The target is a deoxynucleoside kinase from uncultured Duncaniella sp.

Target sequence: MAEYIIIEGPDGAGKSTLVKSILESHPGTVYGHFGKPESDEEAFGYWEKYAAFIKEHQDAKLVVLDRSWYSDMVYGPVMRGRIEMTDDHMEMLELLVKACGGGIIIYLTAKPDTLWSRCKHRGESYIDTRTTLVRIREKYEEVMKKPRYLPVIRTDTGVNW

Starting binder: MTKAEKIIEELEELEKEAKNPDGKRLFRLFAKIFKEYADKPKDVDEFLRAADNFIELFKDYAR

The two are predicted to dock like this:
Amino acid sequence: MAEYIIIEGPDGAGKSTLVKSILESHPGTVYGHFGKPESDEEAFGYWEKYAAFIKEHQDAKLVVLDRSWYSDMVYGPVMRGRIEMTDDHMEMLELLVKACGGGIIIYLTAKPDTLWSRCKHRGESYIDTRTTLVRIREKYEEVMKKPRYLPVIRTDTGVNW
Amino acid sequence: MTKAEKIIEELEELEKEAKNPDGKRLFRLFAKIFKEYADKPKDVDEFLRAADNFIELFKDYAR
Repeated sequence: MAEYIIIEGPDGAGKSTLVKSILESHPGTVYGHFGKPESDEEAFGYWEKYAAFIKEHQDAKLVVLDRSWYSDMVYGPVMRGRIEMTDDHMEMLELLVKACGGGIIIYLTAKPDTLWSRCKHRGESYIDTRTTLVRIREKYEEVMKKPRYLPVIRTDTGVNW
Repeated sequence: MTKAEKIIEELEELEKEAKNPDGKRLFRLFAKIFKEYADKPKDVDEFLRAADNFIELFKDYAR
């Protein structure tokens, strides 16, 4: 049954580095990455994409999610002005993962100035102001307290990672 | 009764029969979420197919 590593965090937190490290260390790992819903119509029932993915890969050994429904719970309200993923959707998807091999959530974060500096160094991103990045970071702190069936490992990547 | 209402009743019955607490919660959540579909016109065939697939895959999880 598939075991999950769900990697979450604001822009600049170090997710790409962690994802790359896991994939290199565990060949054959299934990589999952979901885009954002592009309209209110697509956002309705967006949980179905995650549920279908979990069903499709139920026999995998290891699955790494490079962002997940938790990102939709953060970026939907802050960037798109809509609720794309409810607490009920989150709880149901967590139970589906638990029904497989279970999983963990690795929540990467850092101080706002560290995140902003990393985003500016990398060039243009979806987040175009420091104020918006701070709002995303604050929403992540709120959302990452909600998981019920999967443990959250919070890591400050502002120190040597 | 509509096909959607029939599936929601099936999920509620699976919740009652489940002995595993996580399974009971899962079927209750599915029923609640699928009620949103019954209230909004979306592709009814996609909705019914999704519901059947999840019921079939996960009914043994609750046992």

All structures here were modeled, so every binding effect is a prediction rather than a measurement.

## Round 1: Tyrosine and leucine

Leu26Tyr and Phe54Leu, in the binder's second and third helices, left predicted binding about the same. Tyr26 kept leucine's contacts with the target's Leu95 and Leu96 and added Met92, while Leu54 reached the target's Trp47 as well as Ala51. These extra contacts brought no evident advantage, and the starting design stayed.

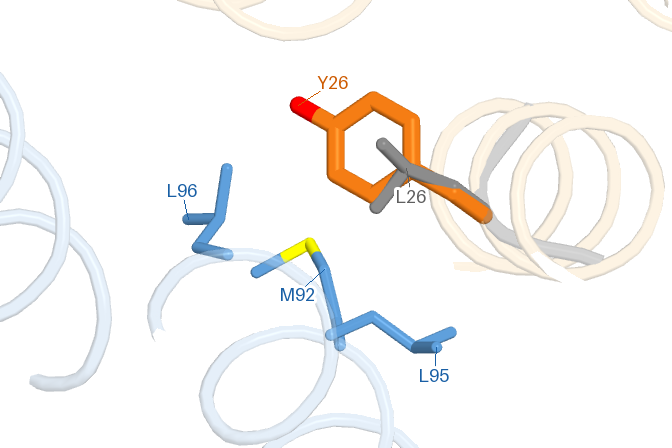
Leu26Tyr beside Met92, Leu95 and Leu96, with the old side chain gray, the new one orange and target residues blue. Dashes in these pictures mark polar contacts in a single prediction; some don't hold up in repeat predictions, and the text doesn't count them.

## Round 2: Along the second helix

With Ile33Met and Lys40Phe, predicted affinity decreased, and neither was kept. Methionine retained the target's Trp47 and His89 but traded Met92 for Asp88, perhaps a poorer partner for a nonpolar chain. Phe40 lay against the target's Phe44, as lysine had.

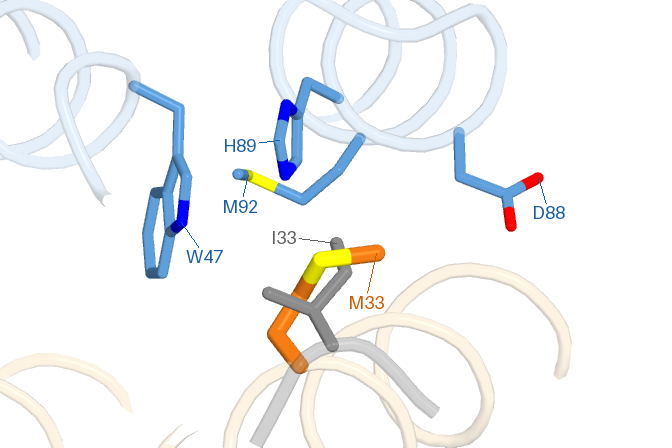
Ile33Met with target Trp47, Asp88, His89 and Met92.

## Round 3: Adding a serine

Combining Leu26Tyr and Phe54Leu with Glu46Ser made no real difference to the prediction. Leu54 now also touched the target's Leu96, but neither glutamate nor serine at binder position 46 made a lasting contact. The starting design remained in place.

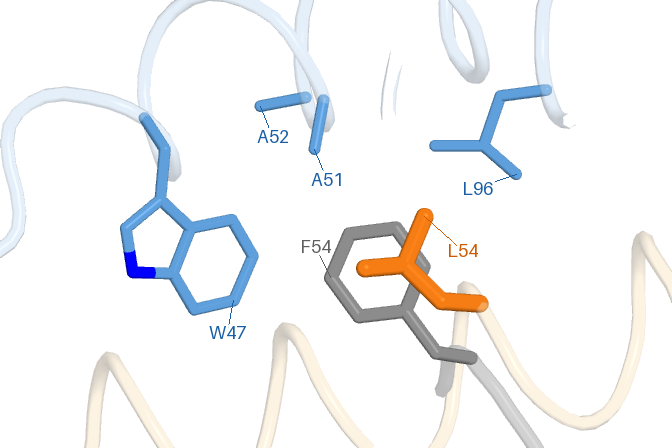
Phe54Leu with target Trp47, Ala51, Ala52 and Leu96.

## Round 4: Tryptophans and threonine

Arg25Trp, Leu26Thr and Phe30Trp came out far behind in the prediction and were discarded. No reliable binding arrangement emerged. The original residues had covered the target's Met92, Leu95 and Leu96, with Arg25 forming a salt bridge to its Glu91. Bulky rings around a small polar threonine may have fitted that surface badly.

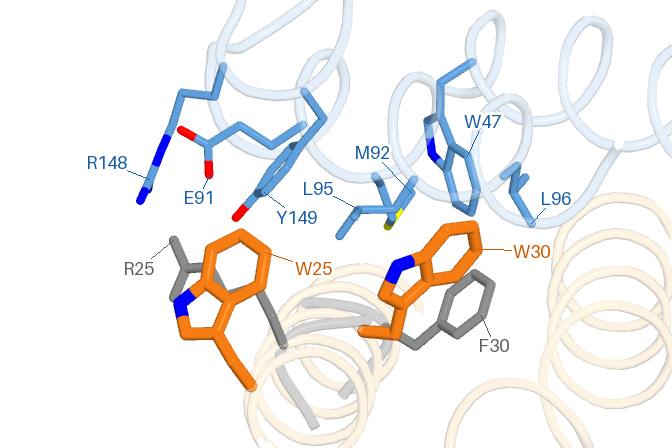
Arg25Trp and Phe30Trp near target Glu91, Met92, Leu95 and Leu96.

## Round 5: Positions 26, 33 and 40

Predicted binding was much weaker with Leu26Gln, Ile33Lys and Lys40Phe, which were also dropped. The binder's placement was uncertain. Leu26 and Ile33 had met largely hydrophobic target surface, where glutamine and lysine would plausibly lose water without finding replacement partners.

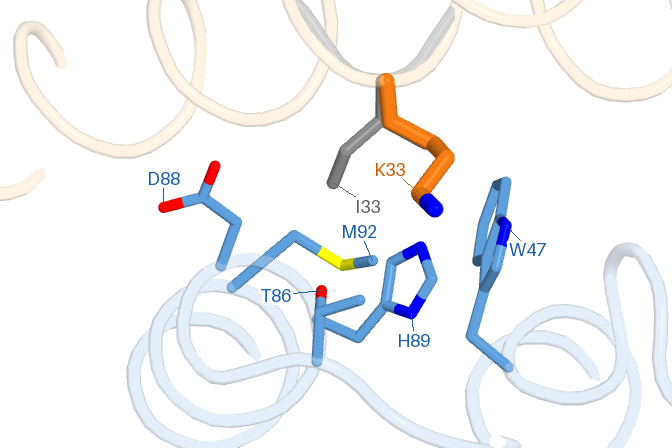
Ile33Lys, laid onto the earlier design's pose, near target Trp47, His89 and Met92.

## Round 6: Three aromatic positions

Tyr37Glu, Phe54Leu and Tyr61Phe increased predicted affinity, becoming the best design so far. Tyr37 had hydrogen-bonded to the target's Glu48. Glutamate instead bonded to its Trp47 and His89, whose ring NH groups can suit a carboxylate, despite the like charge of Glu48 nearby. Leu54 touched the target's Trp47, Ala51 and Leu96, and Phe61 kept its Ala99. The new hydrogen bonds were a plausible explanation, though not tested alone.

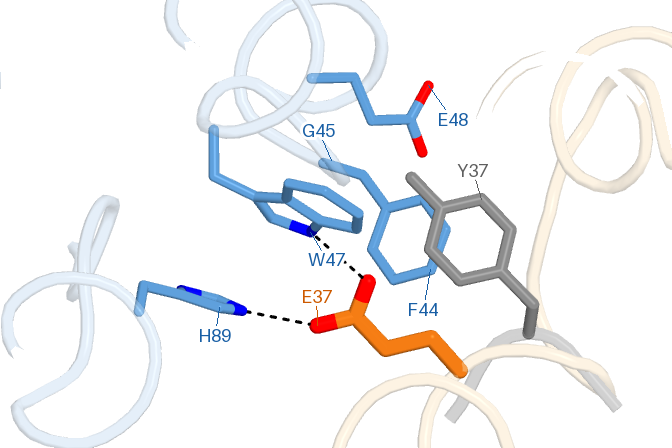
Tyr37Glu with target Phe44, Trp47, Glu48 and His89.

## Round 7: Charge and loop

Arg25Glu with Pro41Ala came out ahead in the prediction, and both were carried forward. Position 25 kept touching the target's Leu95 but gave up its salt bridge and now faced Glu91 with a like charge. However, arginine had itself been close to the target's Arg148, so relieving that repulsion may have helped. Loop position 41 only grazed the target's Phe44, before and after.

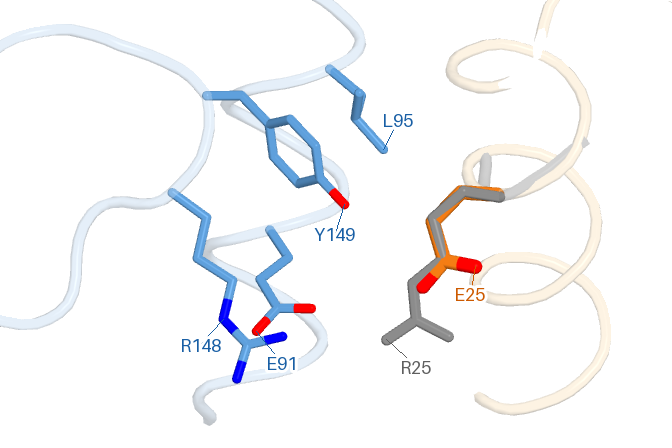
Arg25Glu among target Glu91, Leu95, Arg148 and Tyr149.

## Round 8: Phenylalanine and glycine

Glu25Phe and Asn53Gly sharply decreased predicted affinity and were set aside. Phe25 left the target's Leu95 for Tyr149, and Gly53 lost asparagine's faint contact with the target's Lys55. Glycine also tends to destabilize helices, so either mutation could have been responsible.

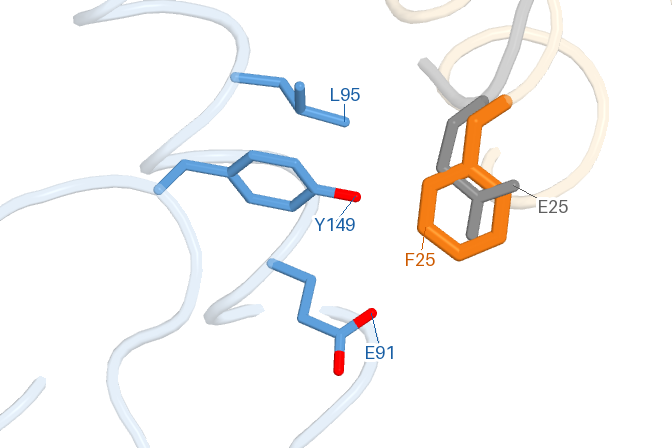
Glu25Phe near target Glu91, Leu95 and Tyr149.

## Round 9: Position 50

Ala50Leu alone made predicted binding stronger and was retained. From the third helix, alanine had scarcely reached the target's Glu48, whereas leucine rested against Trp47, Glu48, Ala51 and Ala52. The larger hydrophobic side chain probably filled unused space. The binder's Phe34, Leu57 and Phe58 also gained contacts, although its Leu54 lost Trp47.

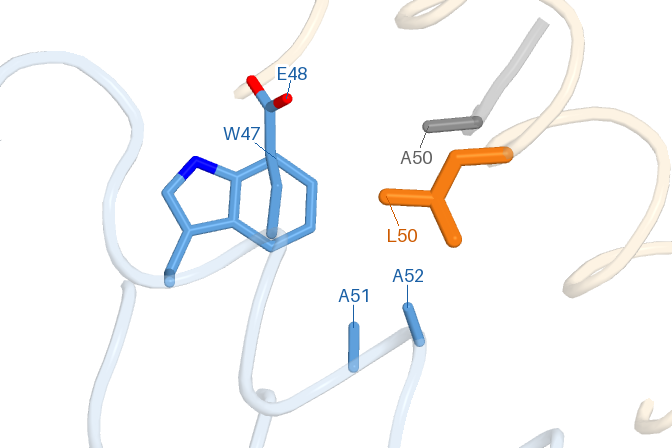
Ala50Leu with target Trp47, Glu48, Ala51 and Ala52.

## Round 10: Along the third helix

Predicted affinity increased again with Asn53Asp and Phe58Met, giving a new best design so far. Asp53 stayed against the target's Lys55, where a negative charge might help, although no salt bridge appeared. Phe58 had touched the target's Leu96, Ala99 and Cys100, while methionine merely brushed Leu96. The contacts did not readily explain the gain.

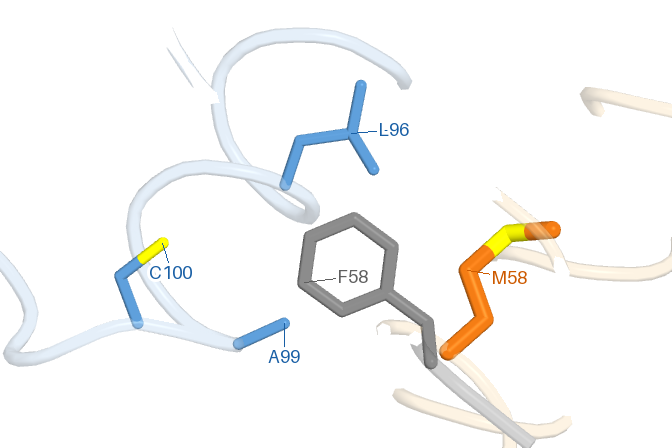
Phe58Met near target Leu96, Ala99 and Cys100.

## Round 11: Glutamine and isoleucine

Glu37Gln and Leu50Ile finished roughly level with the best design so far in the prediction, and were not adopted. Glutamine kept the hydrogen bond to the target's Trp47, lost the one to His89 and removed the like charge beside Glu48. Ile50 exchanged the target's Ala52 for Trp47. Gains and losses may have canceled.

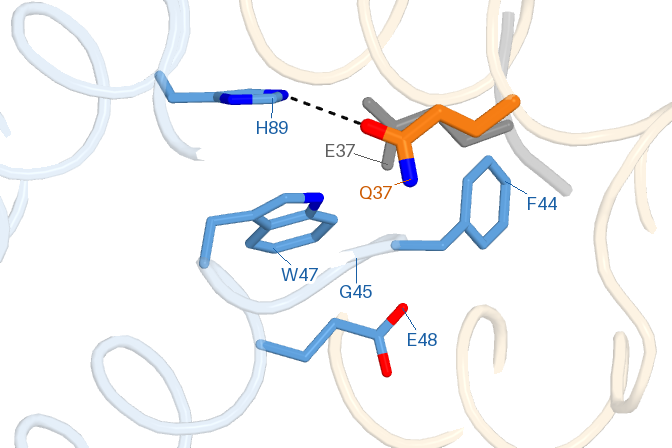
Glu37Gln with target Phe44, Trp47, Glu48 and His89.

## Round 12: Tyrosine and threonine

Leu26Tyr and Met58Thr gave stronger predicted binding, and both were kept. Tyrosine covered the target's Met92, Leu95 and Leu96, as leucine by then did. Thr58 settled against the target's Ala99, and the binder's Phe61 gained Leu95. Perhaps the smaller threonine let its neighbors sit better. Tyrosine had brought no gain in earlier combinations, but the credit here could not be divided.

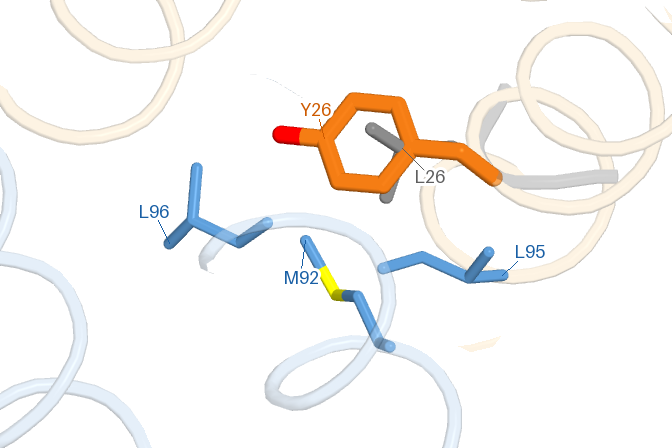
Leu26Tyr with target Met92, Leu95 and Leu96.

## Round 13: Positions 26, 29 and 61

Tyr26Glu, Leu29Ala and Phe61Trp fell far behind in the prediction, leaving the round 12 design in place. The complex could not be modeled with confidence. Glutamate put charge where tyrosine had met hydrophobic surface, alanine shortened a chain that had spanned the target's Asp88, Glu91 and Met92, and tryptophan added bulk near its Ala99. Any of these might have contributed.

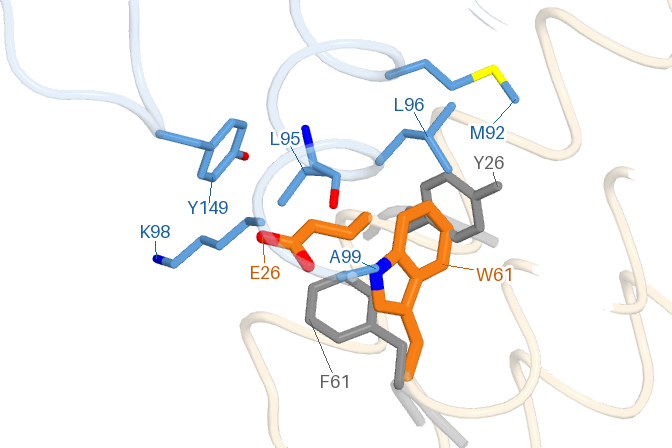
Tyr26Glu and Phe61Trp, laid onto the earlier design's pose, near target Met92, Leu95, Leu96 and Ala99.

## Round 14: Two lysines

Predicted affinity held about steady with Lys32Tyr and Lys40Arg, so neither was taken up. Tyr32 lost lysine's salt bridge to the target's Asp88 and hardly touched it, while Arg40 remained against the target's Phe44. The bridge seemed dispensable, possibly because the binder's Glu36 also ceased to sit near Asp88's like charge.

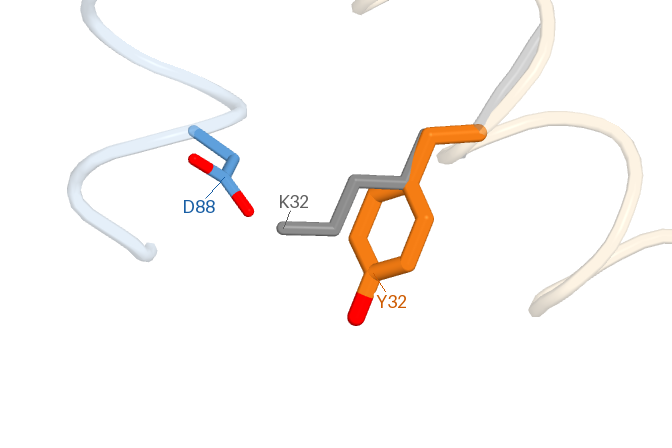
Lys32Tyr beside target Asp88.

## Round 15: Positions 26, 54 and 61

Tyr26Lys, Leu54Ile and Phe61Asn made predicted binding far weaker and were rejected. No dependable placement was found. Leu54 had touched the target's Ala51 and Leu96, and both aromatic rings had touched its Leu95. Replacing those rings with polar groups was probably more disruptive than changing leucine's branching.

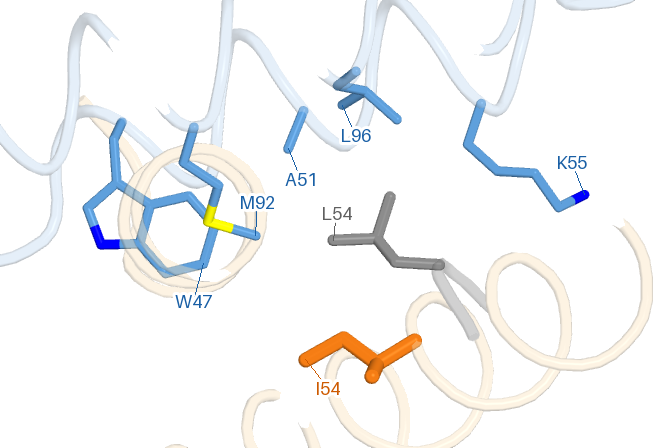
Leu54Ile, laid onto the earlier design's pose, near target Trp47, Ala51 and Leu96.

## Round 16: Arginine and glutamine

Tyr26Arg with Glu37Gln brought a large decrease in predicted affinity and was not kept. Arg26 retained the target's Leu95 but lost Met92 and Leu96, and Gln37 made none of glutamate's hydrogen bonds. Since glutamine had been tolerated in round 11, arginine was the likelier cause.

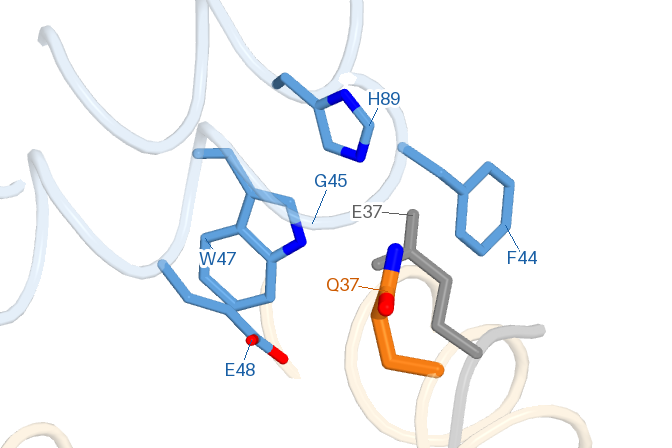
Glu37Gln near target Phe44, Trp47, Glu48 and His89.

## What the predictions favor

The round 12 design was the best overall, with much stronger predicted binding than the start. It carried Arg25Glu, Leu26Tyr, Tyr37Glu, Pro41Ala, Ala50Leu, Asn53Asp, Phe54Leu, Phe58Thr and Tyr61Phe.

Final binder: MTKAEKIIEELEELEKEAKNPDGKEYFRLFAKIFKEEADKAKDVDEFLRLADDLIELTKDFAR

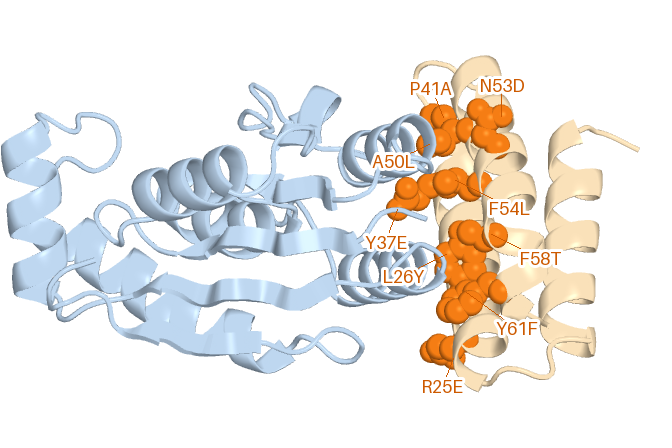
The final complex, with the target pale blue, the binder pale orange and side chains that differ from the start as orange spheres.

The predictions favor hydrophobic cover for the target's Met92, Leu95, Leu96 and Ala99, supplied by tyrosine or leucine at binder position 26, with Leu29, Phe30, Ile33, Leu54 and Phe61 in support. They also favor a leucine-sized chain at position 50 beside the target's Glu48, and a hydrogen-bond acceptor at 37 facing its Trp47 and His89. Glu25, Asp53 and Thr58 belonged to favorable combinations but were never tested alone.

They argue against small polar or charged residues at binder position 26 and, more tentatively, aromatic rings at 25, glycine at 53, and methionine or lysine at 33, all of which were tried only alongside other mutations.